# Side-chain swaps in a minibinder against a DUF3224 domain-containing protein

The site on this DUF3224 domain-containing protein is made mostly of β-strands rich in threonine, serine and glycine. Such a surface offers few large hydrophobic groups, so a binder has to combine close packing with hydrogen bonds that repay the cost of displacing water. The starting design, an 85-residue minibinder, met it with two helices and a strand. All structures and effects described here were computed, with the predicted interface as the basis for comparison, and none was measured.

Target sequence: MSVHHGKEGEVVVGGSAVGELTSFTLETTGDVVESTQMSDGAKSFIAGRTSFSGTLEMHFDEADSVQTQLTAGASITFKLLPEGSSTGDRKFEGAGIITGMSVTQPLDGIVSRSVTFQGTDALTIGTE

Starting binder sequence: SKQQQQQQLIQQQLQRQQKRLKELKQNIKKLEKMLKKGKGSPKAQAELKKLIARLKIAQKNLEKQIKALKQPGANYQIITYTFKK

Structure prediction before any mutation:
């Protein structure tokens, strides 16, 4: 069992990790679709698709080529790695669209970027 | 109770997703107004149309997610990872 500290998580976009990532939030919604009850009383279920959305938080870095891809309307394939990229670590993958971006310049703080995304296809849950 | 805790989490997500939907709709509306004005080159106008189309796809998916959260038996998870600095 490995213990991972707060610097091991990452988000991969187009094969490269987002630089200066400080956090992400992944929100998933799934359902189970019940099929029509048949005349003989049998029921069946069809697994629903997992919808996803969330946010990426990072320190602003104009030099990071991955951050520059995260613009509103961009189509992105995400790989979200909350535990890091070691073999067996949790992995979430899916296609989505960047839906919003903001940049905050606090007086006494580091310039940060916040990016929102919305999945457009099913989320795949697995391991590296 | 676990039922009450789950309902609170669903309501919190619903509020968050509704806020995201409102903001997305506002951004799309702004972009549609820009397109109606017809300014810019044909290439710039084509790119604006593509941007609007992609954001509308995101809107439809967000609306589906919100609708699913309102249904009985909604299965919701939130995973937050924050790096300590």
């Amino acid at each position: 069992m490995s213990v991972h500290h707060g610097k091991e998580g990452e988000v991969v976009v187009g094969g490269s990790a987002v630089g200066e990532l400080t956090s992400f939030t992944l929100e998933t919604t799934g359902d189970v679709v019940e099929s029509t009850q048949m005349s003989d009383g049998a029921k069946s279920f069809i697994a629903g698709r997992t919808s996803f959305s969330g946010t990426l938080e990072m320190h602003f870095d104009e030099a990071d080529s991955v951050q520059t891809q995260l613009t509103a309307g961009a189509s992105i394939t995400f790989k979200l790695l909350p535990e890091g990229s070691s073999t067996g670590d949790r992995k979430f993958e899916g296609a989505g669209i960047i839906t919003g971006m903001s940049v905050t310049q606090p007086l006494d703080g580091i310039v940060s970027r916040s990016v929102t995304f919305q999945g457009t296809d099913a989320l795949t849950i697995g391991t590296e | 109770s676990k039922q009450q805790q789950q309902q609170q989490l669903i309501q919190q997500q619903l509020q968050r997703q509704q806020k995201r939907l409102k903001e997305l709709k506002q951004n799309i509306k702004k972009l549609e107004k820009m397109l109606k004005k017809g300014k810019g080159s044909p290439k710039a106008q084509a790119e604006l149309k593509k941007l609007i189309a992609r954001l509308k796809i995101a809107q439809k998916n967000l609306e589906k997610q919100i609708k699913a959260l309102k249904q009985p038996g909604a299965n919701y998870q939130i995973i937050t990872y924050t790096f300590k600095k």

Each variant was made from the best design so far and compared with it. All swaps were in the binder.

## The helical face

Arg20Asn with Leu51Tyr likely disfavored complex formation, and strongly. In helix 1, Arg20 had formed a salt bridge with target Glu27 and a hydrogen bond to target Ser53. In helix 2, Leu51 had rested against target Gly73. The variant had no reliable predicted pose, so its new contacts were unknown.

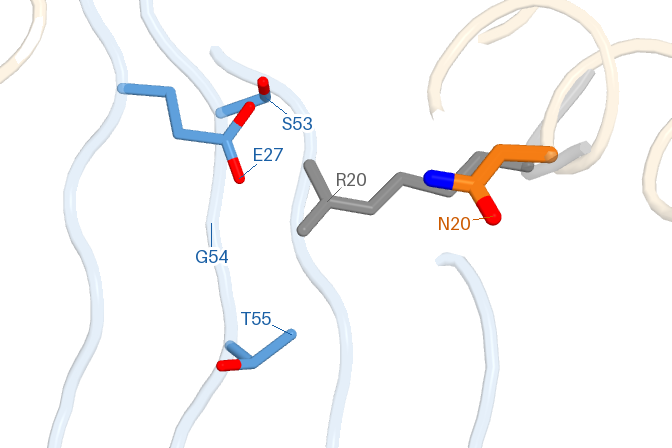
Arg20Asn near target Glu27 and Ser53, with the variant laid onto the earlier pose (old side chain gray, new one orange, target residues blue). The close-ups each come from a single predicted structure, whose polar contacts are dashed; the description keeps to bonds found in a majority of the models.

Carrying Arg16Glu and Leu51Tyr, the design was probably a much weaker binder. Arg16 had also formed a salt bridge with target Glu27, which a glutamate would be expected to repel. However, the placement was again uncertain, and this effect could not be separated from that of a bulky ring beside target Gly73.

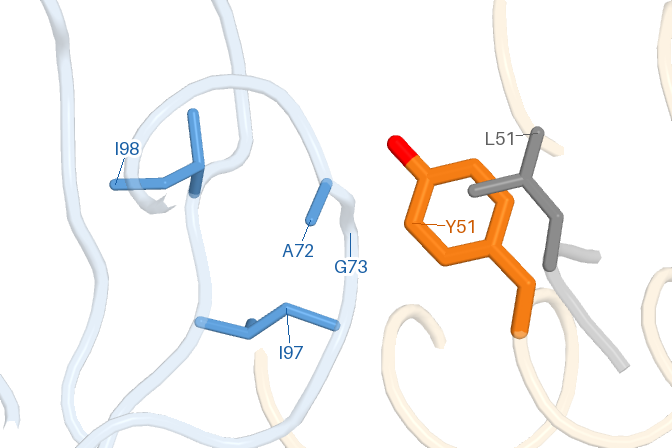
Leu51Tyr near target Ala72, Gly73 and Ile97.

With Arg20Asn alone, the binder was predicted to bind worse. No dependable pose emerged, but a short, neutral amide cannot replace a salt bridge to target Glu27. The drop was smaller than with Leu51Tyr present, suggesting that the tyrosine had added a cost.

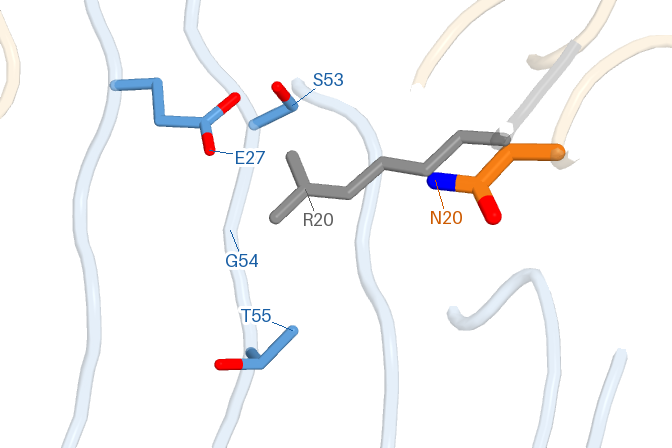
Arg20Asn near target Glu27, Ser53 and Thr55.

Once Ala58Gln and Lys84Arg were introduced, the modelled interaction weakened greatly. Ala58 of helix 2 had nestled against target Ile97 and Gln118, while Lys84 of the strand only grazed target Gly6. Crowding at position 58 was a plausible cause, but the swaps were not separated and the pose was unresolved. The starting design remained the best so far.

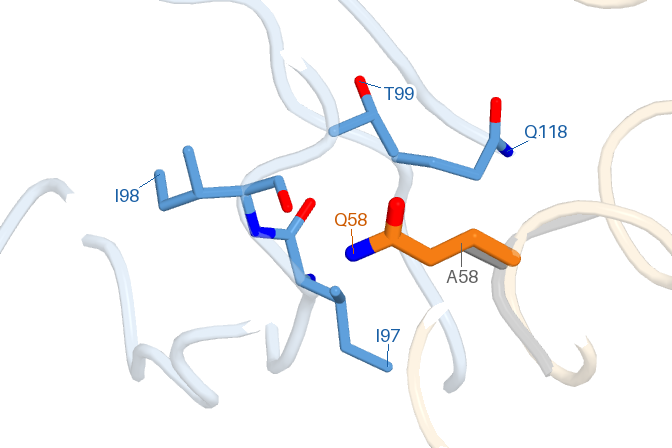
Ala58Gln near target Ile97, Thr99 and Gln118, with the variant laid onto the earlier pose.

## The strand and helix 2

Ile78Val with Ile79Phe likely favored complex formation, and both were carried forward. Val78 kept the isoleucine's contact with target Glu27 but lost that with target Thr25. Phe79 retained the backbone hydrogen bond to target Leu26 and the packing against target Phe92, and now also lay against Leu26. The ring may have covered this hydrophobic patch more fully, although neither swap was tried alone.

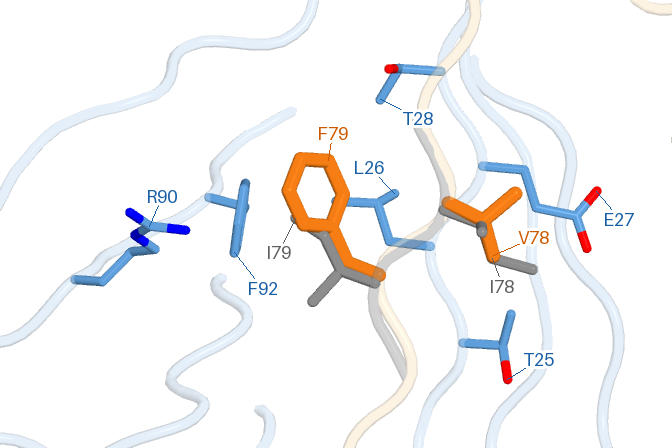
Ile78Val and Ile79Phe near target Thr25, Leu26, Glu27 and Phe92.

Carrying Ala68Met, the binder was probably about as strong as the best design so far, and the swap was not kept. Alanine, in helix 2, had only brushed target Thr29 and Asp31, whereas methionine reached target Thr29, Gly30 and Thr50. Binder Thr80 lost a hydrogen bond to target Thr25, perhaps offsetting the extra packing.

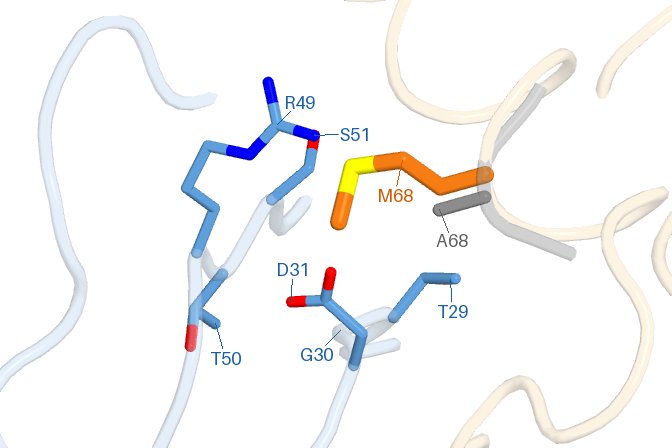
Ala68Met near target Thr29, Gly30 and Thr50.

With Arg54Asn, the binder was predicted to bind better, and this became the best design so far. Asparagine preserved the arginine's packing and hydrogen bond at the backbone of target Gly73, and added contact with target Ile97. Binder Asn27 also gained a hydrogen bond to the backbone of target Thr99, and binder Leu55 met target Ala72. The shorter side chain may have let the helices settle closer.

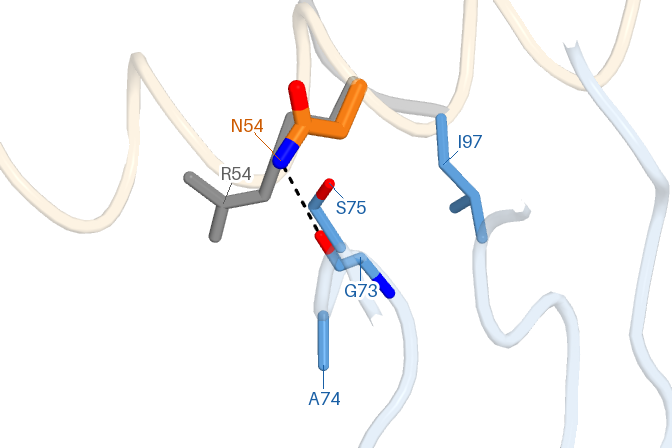
Arg54Asn near target Gly73, Ser75 and Ile97.

Once Tyr76Phe was introduced, the modelled interaction strengthened, and the swap was retained. Tyrosine, in the strand, had scarcely met target Thr28 and Thr29, but phenylalanine lay against target Thr29, Gly30 and Arg49. Without a hydroxyl to desolvate, the ring may have been easier to bury. The backbones of binder Gln71 and Pro72 gained hydrogen bonds to target Arg49, and binder Gln65 exchanged target Ser53 for Ser51 as a hydrogen-bond partner.

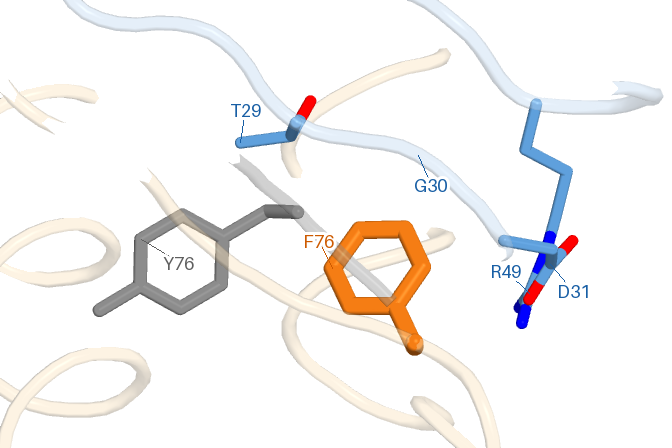
Tyr76Phe near target Thr29, Gly30 and Arg49, with the old binder laid onto the new pose.

## Helix contacts around the target's polar residues

Arg20Asn, applied to this updated design, likely disfavored complex formation. Arginine's bonds to target Glu27 and Ser53 disappeared, and asparagine found no stable partner. This supported the inference that position 20 needed length and positive charge.

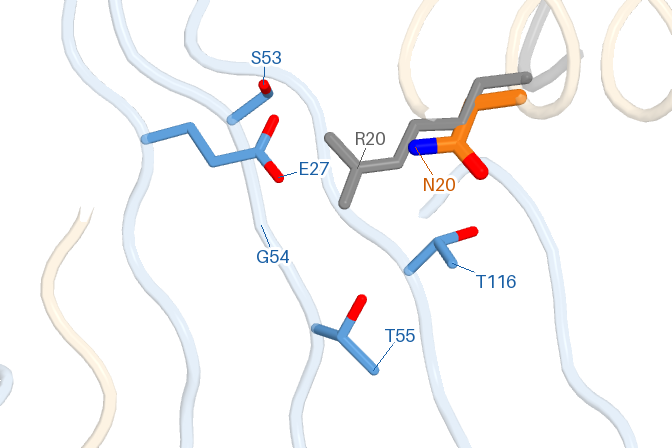
Arg20Asn near target Glu27, Ser53 and Thr116.

Carrying Asn27Leu, the binder was probably little different in strength, and the swap was dropped. Leucine gave up the hydrogen bond from helix 1 to the backbone of target Thr99 and only skimmed target Ala72 and Thr99. That bond therefore seemed dispensable.

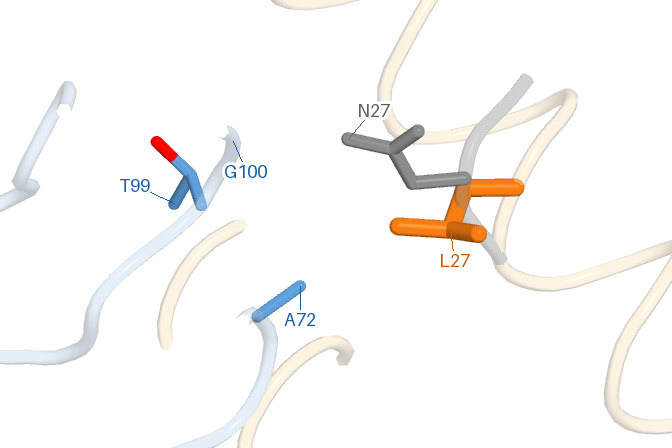
Asn27Leu near target Ala72 and Thr99.

With Leu69Val, the binder was predicted to bind worse. Valine actually made fuller contact with target Thr29 than leucine had, so local packing did not explain the result. Elsewhere, binder Arg20 gained contacts, but Gln17, Gln65 and Gln71 lost hydrogen bonds to target Ser53, Ser51 and Arg49, respectively. A β-branched residue, less suited to a helix, may have disturbed helix 2.

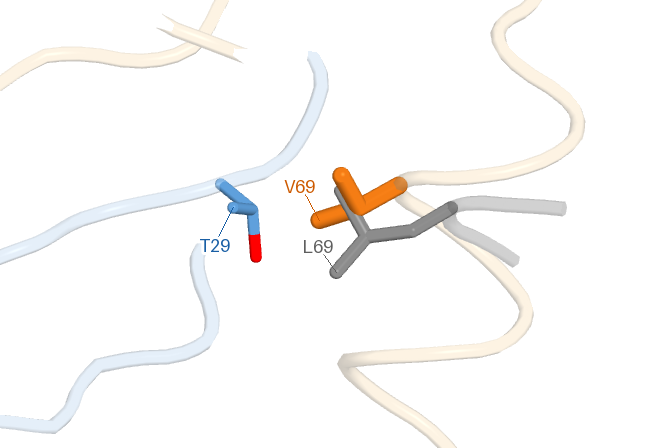
Leu69Val beside target Thr29.

## The strand pairing and the flanking helices

Once Arg20Asn and Tyr81Asn were introduced together, the modelled interaction weakened sharply. In the best design so far, the binder's strand sat two residues along from its starting register, with Tyr81 pairing with the backbone of target Leu26 and packing against Leu26 and Phe92. Asn81 instead paired with target Phe24 and touched target His4 and Pro82 in a shifted pose. Asn20 lost the salt bridge to target Glu27 and merely grazed target Thr116.

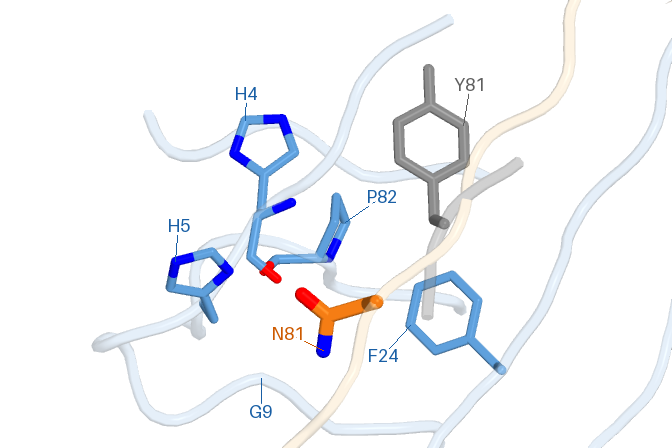
Tyr81Asn near target His4, Phe24 and Pro82, with the old binder laid onto the new pose.

Leu24Ala likely left complex formation about unchanged, and it was not kept. Leucine, in helix 1, had leaned on target Thr99, which alanine hardly reached. The pose shifted, and new hydrogen bonds from binder Gln13 to target Ser53 and binder Gln17 to target Gln118 may have compensated for packing lost here and along helix 2.

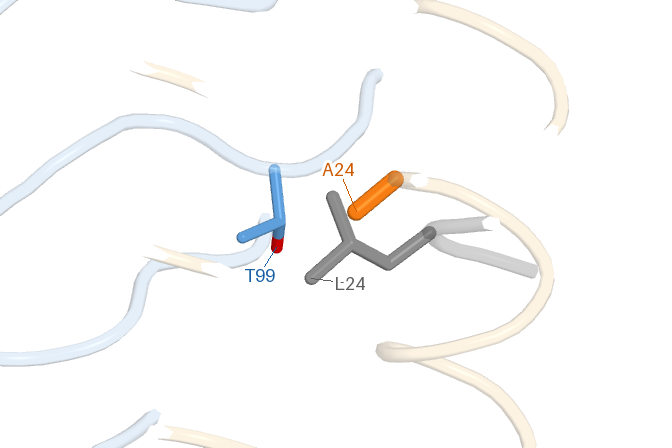
Leu24Ala beside target Thr99.

Carrying Tyr81Asn alone, the design was probably a much weaker binder, so this swap sufficed for a large loss. Position 81 again left target Leu26 and Phe92 for Phe24 and Pro82, and the binder's loop lost its hydrogen bonds to target Arg49. The aromatic ring appeared to hold the strand in register, which a small amide could not do despite a new hydrogen bond to the backbone of target Pro82.

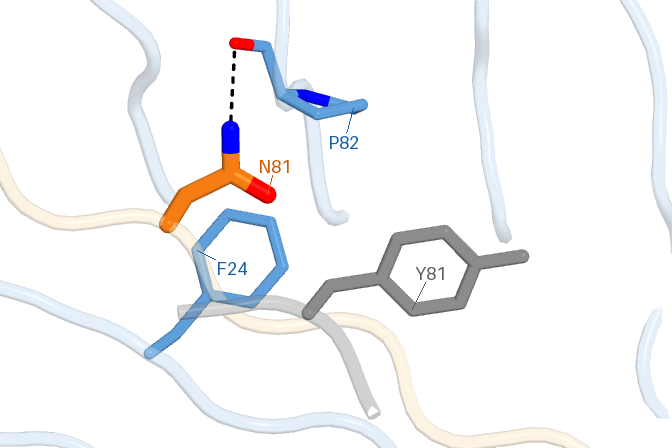
Tyr81Asn near target Phe24 and Pro82, with the old binder laid onto the new pose.

With Asn54Tyr, the binder was predicted to bind far worse. Tyrosine still touched target Gly73 and Ile97 and added Ser75, but lost the hydrogen bond to the Gly73 backbone that both arginine and asparagine had made. Bonds to target Ser51 and Arg49 also vanished, suggesting that the rigid ring disturbed how the binder sat.

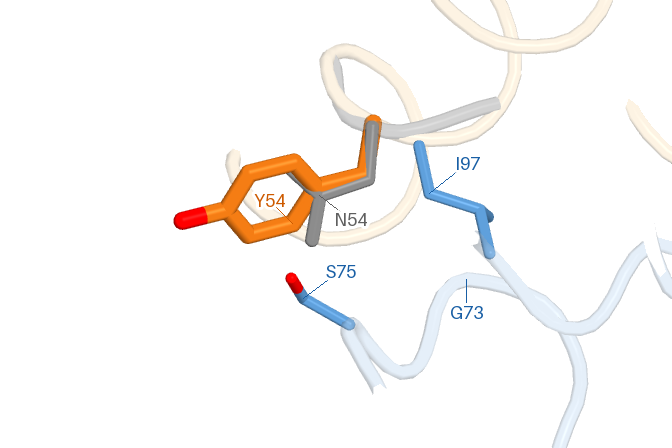
Asn54Tyr near target Gly73, Ser75 and Ile97.

Once Asn27Leu and Gln77Leu were introduced, the modelled interaction weakened. Leu27 again lost the bond to target Thr99. Gln77, in the strand, had paired with the backbone of target Gly30 and rested on target Val32, whereas Leu77 paired with target Thr28 in a shifted pose lacking the bonds to target Arg49. Because Asn27Leu alone had been neutral, Gln77Leu was the likelier cause, though it was not tried separately.

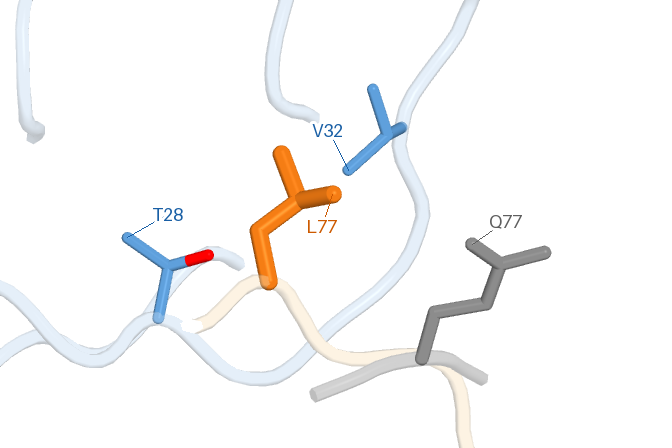
Gln77Leu near target Thr28 and Val32, with the old binder laid onto the new pose.

## The interface as a whole

The best design overall carried Arg54Asn, Tyr76Phe, Ile78Val and Ile79Phe. It was predicted to bind far better than the starting design, with a confidently modelled interface.

Final binder sequence: SKQQQQQQLIQQQLQRQQKRLKELKQNIKKLEKMLKKGKGSPKAQAELKKLIANLKIAQKNLEKQIKALKQPGANFQVFTYTFKK

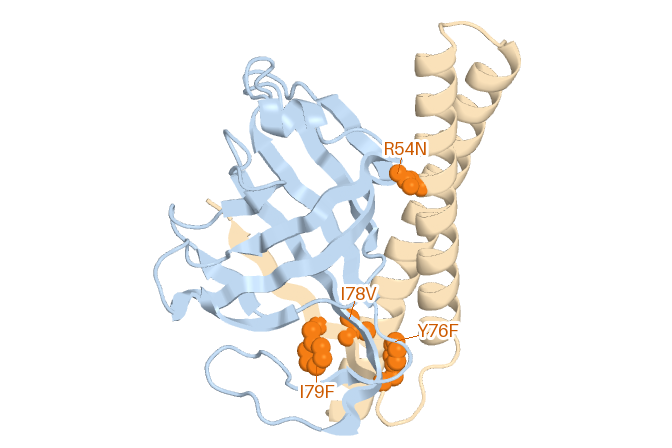
The whole final complex, with the target pale blue, the binder pale orange and the side chains that differ from the start as orange spheres.

The predictions favored a binder strand running between two target strands, pairing with Phe24, Leu26, Thr28 and Gly30 on one side and Ser2 and His4 on the other. Aromatic side chains suited it, notably Tyr81 over target Leu26 and Phe92, and Phe76 against target Thr29, Gly30 and Arg49. Val78 and Phe79 were favored as a pair, with Phe79 ending up against target Val32.

On the helices, the predictions favored a long, positive side chain at position 20 for target Glu27, a compact hydrogen-bond donor at 54 for the backbone of target Gly73, and leucine over valine at 69. Positions 24, 27 and 68 tolerated the swaps tried without gaining from them. The predictions argued against asparagine at 20 or 81 and tyrosine at 54. On the weaker evidence of paired swaps, they also argued against an acid at 16, bulkier residues at 51 and 58, and leucine at 77.